# Side-chain variation in a nanobody designed against ribosomal protein bS20

The target is bS20, a protein of the bacterial small ribosomal subunit. The site is almost entirely helical, with exposed hydrophobic side chains set among lysines and arginines.

Target sequence: MANHKSALKRNRQAAVRNARNTHIRSTMRSLVKMVRVAAASGNQEEAKTALDRAVPYIDKAATKGVIHKATASRKISRLVKLVNTVG

Starting nanobody (VHH): DVQLVESGGGLVQPGGSLRLSCAASGRIDSKTVMGWFRQAPGKEREFIGAIVWGNGWTYYAVSEKGRFTISRDNSKNTLYLQMNSLRPEDTAVYYCAAFKLPPDERSFGATAYWGQGTLVTVSS

Predicted starting complex, target first:
Amino acid sequence: MANHKSALKRNRQAAVRNARNTHIRSTMRSLVKMVRVAAASGNQEEAKTALDRAVPYIDKAATKGVIHKATASRKISRLVKLVNTVG
Amino acid sequence: DVQLVESGGGLVQPGGSLRLSCAASGRIDSKTVMGWFRQAPGKEREFIGAIVWGNGWTYYAVSEKGRFTISRDNSKNTLYLQMNSLRPEDTAVYYCAAFKLPPDERSFGATAYWGQGTLVTVSS
């Protein structure tokens, strides 16, 4: 009886977490795309602005467990390198 | 691969509105990012904003919040820029661009396709 109610609560909490994680991942991927696009446009200032928006979201994704912390660090490092080559 | 043709530019009074269109010939996939840029005489090309084609997610330059809206029509392969409350400093050639991104996220490159531009003149 108590285990059944606890399982239902955990299922509802998992569904909310999964929806949030899907939104975080999608938003992170879009922000990363904008860094790549801004770099491809040749405007370093816009690429830096896009990076400044993307980095906190990549960190958020790692904190929320959407991606591993090592993956977040590699993504940020690669994007910083990309932006530094613009211009 | 992709050809882009901007239209809708012209002369408009300060405070006015204008909608620019960018018709794409060729296929625009869900990963493509399309964007608007502008270049005023004697100035560097300035980013306005972009849209991720597949999901419609929009991104605007910090300086352009609130006056410009980017949208697209998948059935017409057309990108739009709605410009409101226009000012003389918005006078520029407006460019449409499409960016095709490699599928591997470890790849940095993107292929950029540019339109020829459409002139917008905001004059009292």
């Amino acid at each position: 009886m108590a285990n059944h109610k606890s399982a239902l609560k955990r299922n509802r909490q998992a569904a909310v977490r999964n929806a949030r994680n899907t939104h975080i991942r999608s938003t992170m991927r879009s922000l990363v795309k904008m860094v790549r696009v801004a770099a491809a446009s040749g405007n370093q200032e816009e690429a830096k602005t896009a990076l400044d928006r993307a980095v906190p979201y990549i960190d958020k994704a790692a904190t929320k467990g959407v991606i591993h912390k090592a993956t977040a660090s590699r993504k940020i490092s690669r994007l910083v390198k990309l932006v530094n080559t613009v211009g | 691969d992709v050809q882009l043709v901007e239209s809708g530019g012209g002369l408009v009074q300060p405070g006015g509105s204008l909608r620019l269109s960018c018709a794409a010939s060729g296929r625009i996939d869900s990963k493509t990012v399309m964007g608007w840029f502008r270049q005023a005489p004697g100035k560097e090309r300035e980013f306005i904003g972009a849209i991720v084609w597949g999901n419609g997610w929009t991104y605007y330059a910090v300086s352009e919040k609130g006056r410009f809206t980017i949208s697209r029509d998948n059935s017409k392969n057309t990108l739009y820029l709605q410009m409101n409350s226009l000012r003389p400093e918005d006078t520029a050639v407006y460019y449409c661009a499409a960016f095709k991104l490699p599928p591997d996220e470890r790849s940095f490159g993107a292929t950029a396709y540019w339109g020829q531009g459409t002139l917008v003149t905001v004059s009292s």

Numbering is sequential along each chain and follows no antibody scheme. In the starting model, the binder's CDR1 and CDR2 lie around target M34, its framework meets S41, E46 and T49, and its CDR3 runs past R36 and V37 toward R78 and L82.

Each round mutates the template, meaning the best design so far, and is compared with it. All structures and outcomes are computational predictions, and none has been checked by experiment.

## Round 1: L101P/S107Y

L101P/S107Y brings a large predicted loss. In the template's CDR3, L101 rests against target K33, R36 and V37, and S107 forms a backbone hydrogen bond with R36. The variant cannot be placed reliably. Proline may distort the loop and tyrosine may crowd it, but their effects cannot be separated.

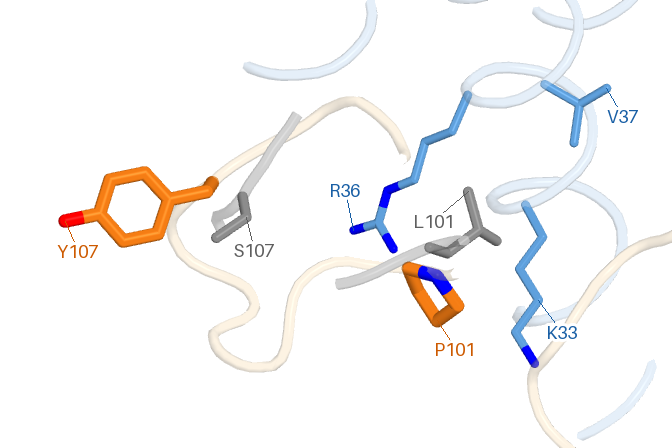
L101P/S107Y near target K33, R36 and V37, with old side chains in gray, new ones in orange and target residues in blue. Each close-up shows one of several predicted models, with close polar atoms joined by dashes; a bond that most other predictions lack is treated as absent in the text.

## Round 2: V33W

With V33W, the modelled interface deteriorates sharply. The CDR1 valine fits against target K33, M34 and V37, whereas the tryptophan variant has no dependable pose. The indole is probably too large for this space.

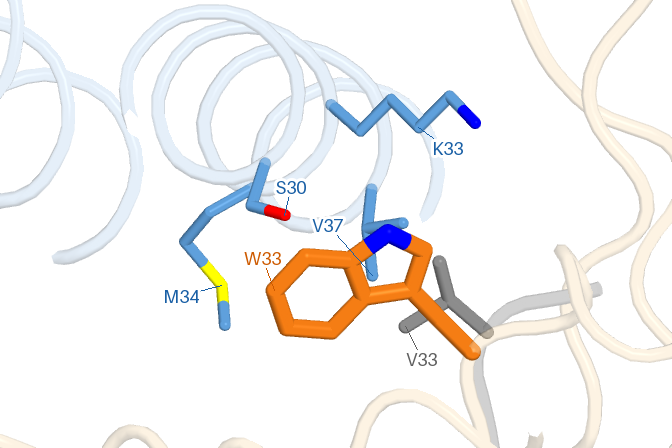
V33W beside target S30, K33, M34 and V37.

## Round 3: L101Q/S107D

The L101Q/S107D variant ranks far worse. Both original residues engage target R36, and no convincing complex emerges without them. Although aspartate might seem a good partner for arginine, glutamine puts a polar amide where leucine covered target V37, which may outweigh any charge attraction.

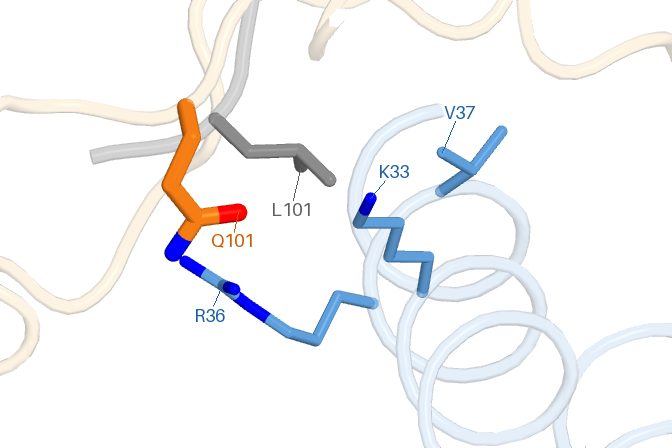
L101Q overlaid on the template's pose, with target K33, R36 and V37.

## Round 4: V33S/E105K

The modelled interaction gets much weaker with V33S/E105K. Serine lacks the methyl groups that binder V33 presents to target M34 and V37, while lysine reverses the CDR3 charge that paired with target K75. Either could explain why the binder's position becomes uncertain.

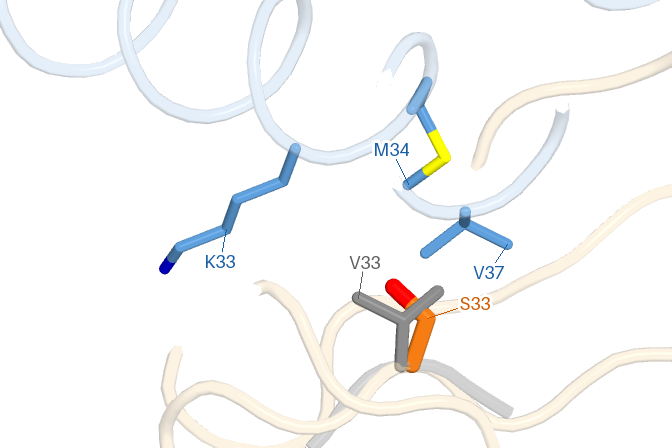
V33S superimposed on the template's pose, near target K33, M34 and V37.

## Round 5: V33Y

V33Y produces a large predicted loss. The valine's fit against target K33, M34 and V37 gives way to an ill-defined complex. As with tryptophan, the likely difficulty is too little room for an aromatic ring.

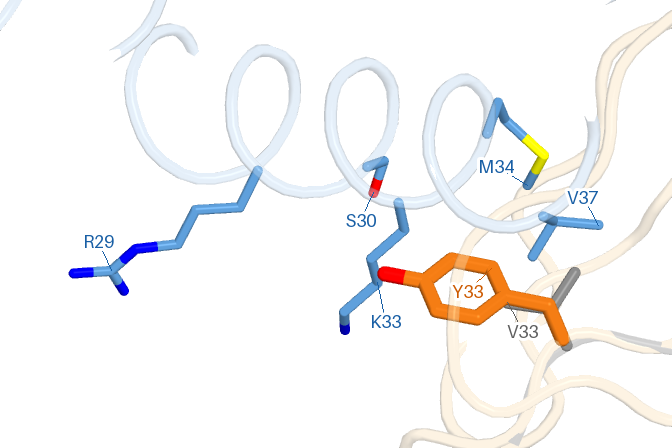
V33Y laid onto the template's pose, among target R29, S30, K33, M34 and V37.

## Round 6: F99L/A110G

F99L/A110G ranks far worse than the template. In CDR3, F99 covers target V37, A40 and S41, while A110 only grazes A40. The variant has no trustworthy placement, perhaps because leucine covers less surface than the ring, or because glycine loosens the loop.

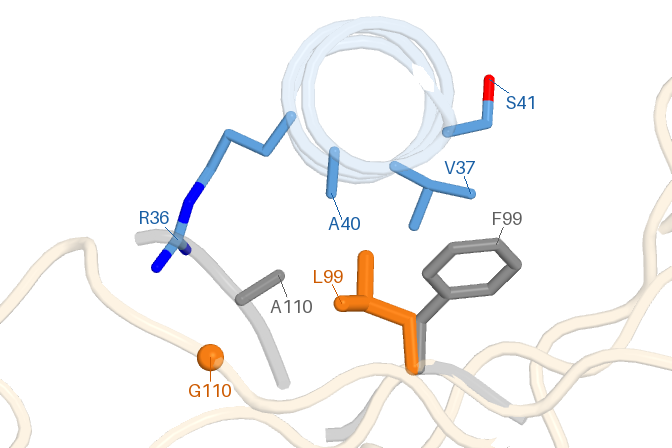
F99L/A110G overlaid on the template's pose, with target R36, V37, A40 and S41.

## Round 7: V33S/F108L

Under V33S/F108L, the modelled interface deteriorates greatly. The mutations affect separate patches: binder V33 meets target K33, M34 and V37, and F108 in CDR3 meets target R78 and L82. The new contacts cannot be read with confidence. V33S has now appeared in two large losses, though never alone.

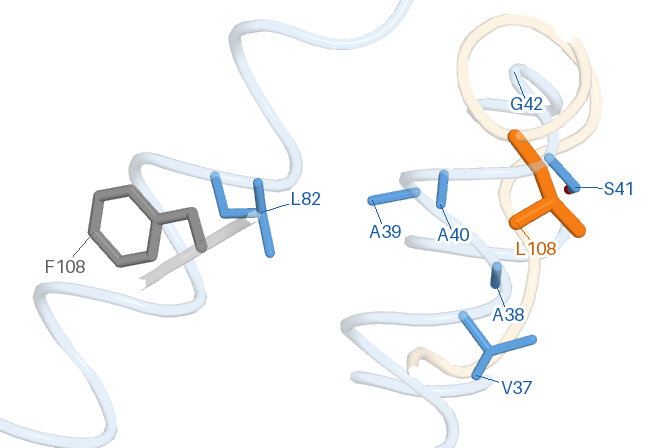
F108L with the variant laid onto the template's pose, showing target V37 to G42 and L82.

## Round 8: V52I

V52I gives a predicted gain. The CDR2 valine only skims target S30, K33 and M34, whereas isoleucine settles against S30 and M34. Its extra carbon appears to fill a small gap while keeping the position nonpolar. This variant becomes the template.

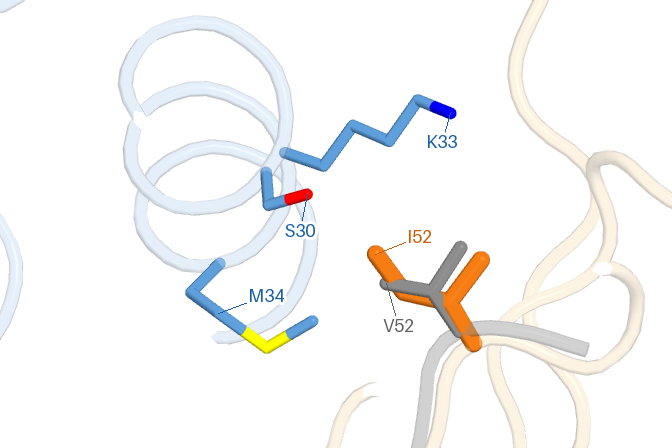
V52I beside target S30, K33 and M34.

## Round 9: A50W

A50W makes the modelled interaction weaker. The CDR2 alanine lightly touches target M34, and tryptophan reaches both M34 and V37. Binder R45 also gains a backbone hydrogen bond to target N43, while binder I52 trades target S30 for K33. These contacts do not readily explain the loss, although the shifts suggest that the ring displaces its surroundings.

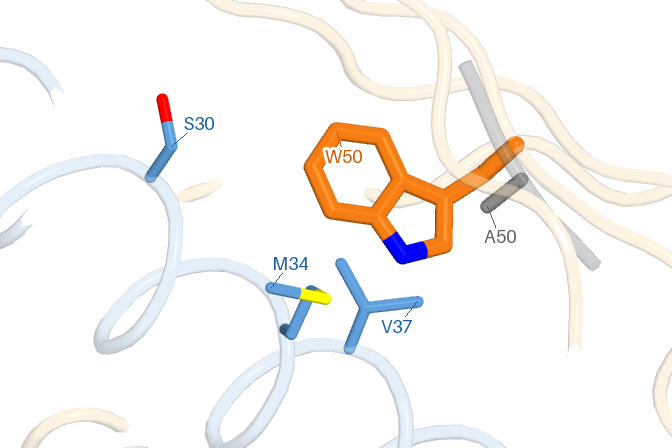
A50W near target S30, M34 and V37.

## Round 10: V33T/Y59F

A large predicted loss follows V33T/Y59F. In the template, V33 contacts target M34 and V37, and Y59 in CDR2 lies across target L31, M34, A50 and R53, hydrogen bonding to R53. The variant lacks a reliable pose. Both mutations roughly preserve shape, so the cause may be a hydroxyl added to a nonpolar contact, a hydroxyl removed from a polar one, or both.

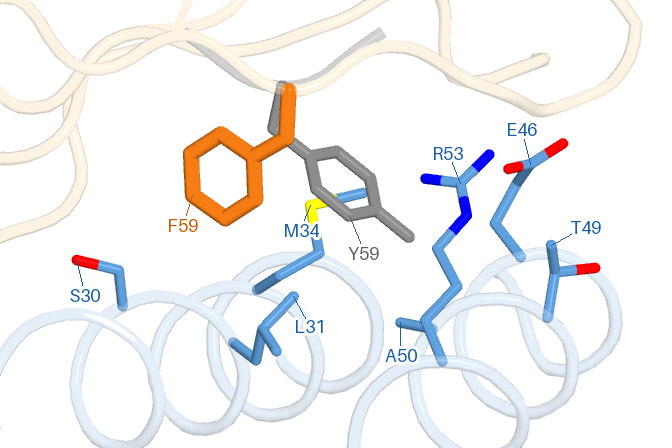
Y59F with surrounding target residues, including L31, M34, A50 and R53.

## Round 11: W57F/F108L

With W57F/F108L, the modelled interface improves. In CDR2, F57 keeps the tryptophan's contacts with target S30, L31 and M34. Binder L108 likewise retains packing against target R36, R78, L79 and L82, and adds a backbone hydrogen bond to R36. Elsewhere, binder I52 reaches target K33 and binder D104 gains a backbone hydrogen bond to R78, while the salt bridge from binder E105 to K75 disappears.

The smaller side chains may let the loops seat better, though neither can be credited alone. Both are carried forward, and the result casts further suspicion on V33S in round 7.

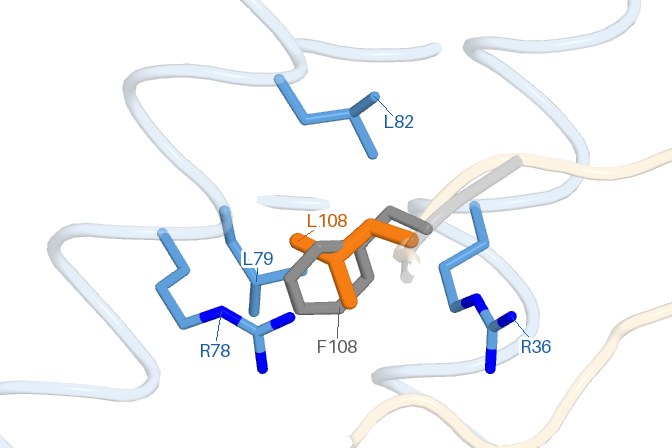
F108L among target R36, R78, L79 and L82.

## Round 12: Y59I/L101V

Y59I/L101V ranks worse. Binder I59 keeps only target M34, giving up L31, A50 and R53 along with the hydrogen bond, and binder V101 no longer reaches target V37. Binder D104 and L108 also lose contacts. New interactions with target K33 and a restored salt bridge to K75 apparently cannot make up for the shorter side chains.

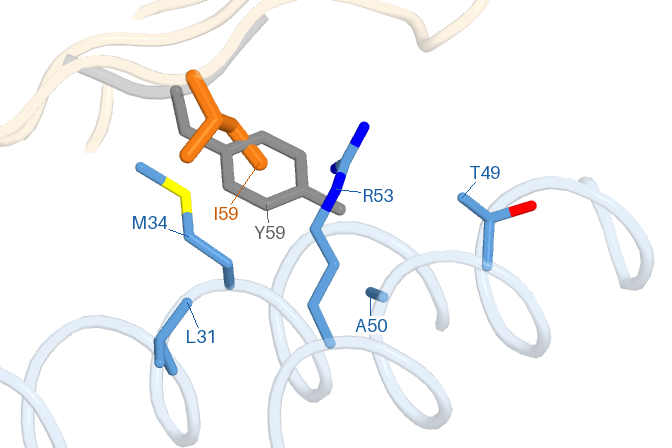
Y59I beside target L31, M34, T49, A50 and R53.

## Round 13: F57Y/F99T

The modelled interaction becomes far weaker with F57Y/F99T. Tyrosine adds a hydroxyl where binder F57 meets target S30, L31 and M34, and threonine removes the ring that covered target V37, A40 and S41. No clear pose results. Together with round 6, this suggests a need for the ring at binder position 99, although neither round isolates it.

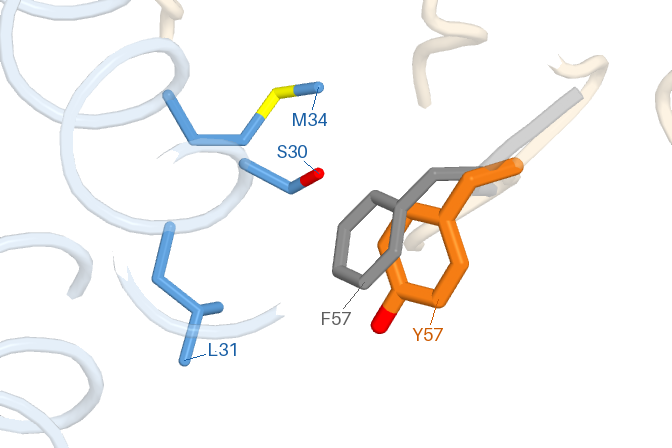
F57Y superimposed on the template's pose, with target S30, L31 and M34.

## Round 14: L101Y/G109Q

L101Y/G109Q causes a large predicted loss. Binder L101 lies along target K33, R36 and V37, and G109 makes a backbone hydrogen bond to R36. The variant's placement is uncertain, but enlarging both residues plausibly crowds the loop around this arginine.

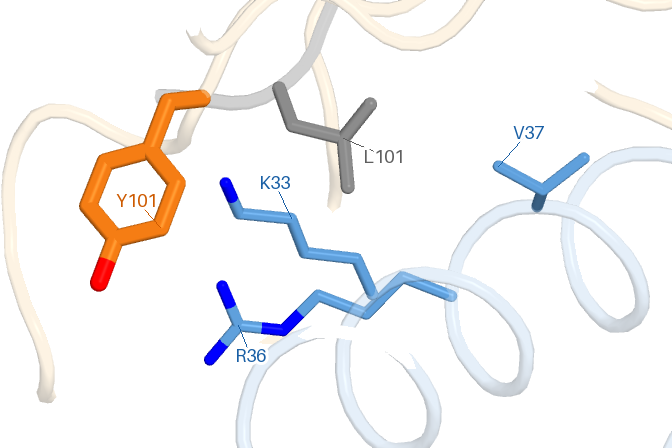
L101Y near target K33, R36 and V37.

## Round 15: K31D/I52V

K31D/I52V ranks better. The CDR1 lysine had no consistent contact, whereas aspartate lies against target K33 and forms a salt bridge with it. Back at valine, binder position 52 keeps target S30 and K33 but loses M34. Binder V33 also gains contact with target K33, and binder N55 hydrogen bonds to target S26.

Since isoleucine outranked valine in round 8, the new charge pair is the likelier source of the gain, though it is not tested alone. Both mutations enter the template.

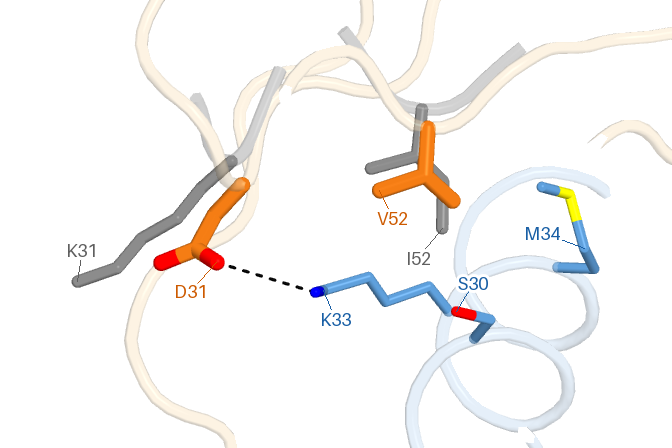
K31D/I52V beside target S30, K33 and M34.

## Round 16: F57L/Y59R

The modelled interface deteriorates severely with F57L/Y59R. Binder L57 holds target S30 but loses L31 and M34. Binder R59 still touches those two, yet replaces the hydrogen bond to target R53 with a nearby positive charge, and binder V52 loses target K33. Repulsion and thinner packing probably both contribute.

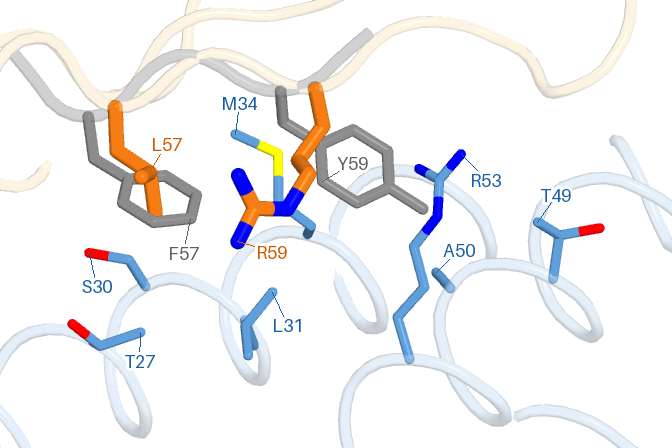
F57L/Y59R with target residues including S30, L31, M34 and R53.

## Round 17: L101Y/D104N

L101Y/D104N ranks far worse. Binder Y101 keeps target K33 and R36 and hydrogen bonds to the K33 backbone, but leaves V37. Also in CDR3, D104 had a salt bridge to target K75 and a backbone hydrogen bond to R78, while neutral asparagine makes no lasting contact. Binder F99 loses target S41, and binder P102 loses its bond to R36, suggesting a disturbance across the loop.

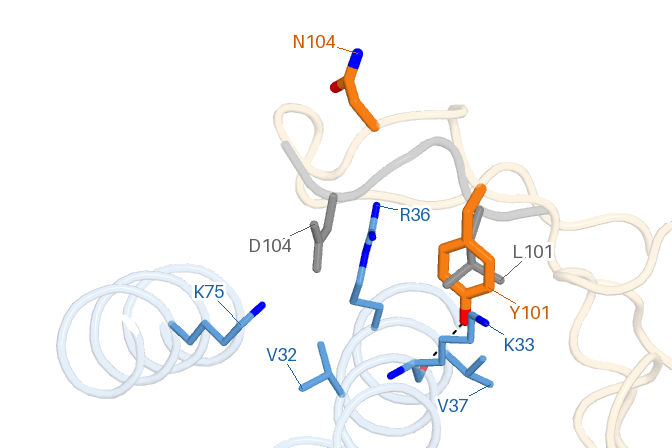
L101Y/D104N near target V32, K33, R36, V37 and K75.

## Round 18: P102W

P102W leads to a large predicted loss. The CDR3 proline makes a backbone hydrogen bond to target R36, whereas the variant adopts a different pose, with tryptophan against target I24, Y57, K60, A61 and K64. Proline's compact, rigid ring may help shape the loop for the original site.

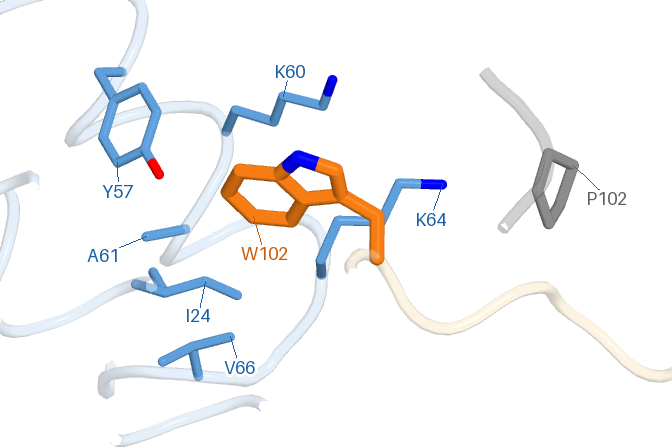
P102W with the template laid onto the new pose, showing target I24, Y57, K60, A61 and K64.

## The resulting design and the target's preferences

The best design is that of round 15, which ranks far better than the start. It carries K31D/W57F/F108L, with position 52 back at valine.

Final sequence: DVQLVESGGGLVQPGGSLRLSCAASGRIDSDTVMGWFRQAPGKEREFIGAIVWGNGFTYYAVSEKGRFTISRDNSKNTLYLQMNSLRPEDTAVYYCAAFKLPPDERSLGATAYWGQGTLVTVSS

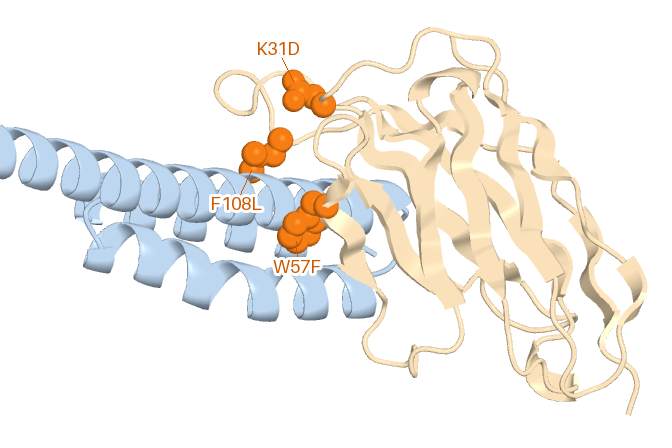
The whole final complex, with the target in pale blue, the binder in pale orange and side chains that differ from the start as orange spheres.

The predictions favor close nonpolar coverage of target L31, M34 and V37. On the binder, this means a compact valine at 33, a small alanine at 50, valine or isoleucine at 52, phenylalanine at 57 and 99, and leucine at 101. Tyrosine at 59 combines such packing with a hydrogen bond to target R53.

Around this patch, the models favor acidic partners for the target's lysines, with binder D31 facing K33 and binder D104 facing K75. Target R36 is held by backbone hydrogen bonds from binder P102, S107, L108 and G109, while the L108 side chain extends the interface to target R78, L79 and L82.

The predictions argue most directly against large aromatic residues at binder positions 33, 50 and 102. Less certainly, because the evidence comes from paired mutations, they disfavor polar residues at 33, loss of the rings at 57, 59 or 99, replacement of L101 or D104, and positive charge facing target R53 or K75.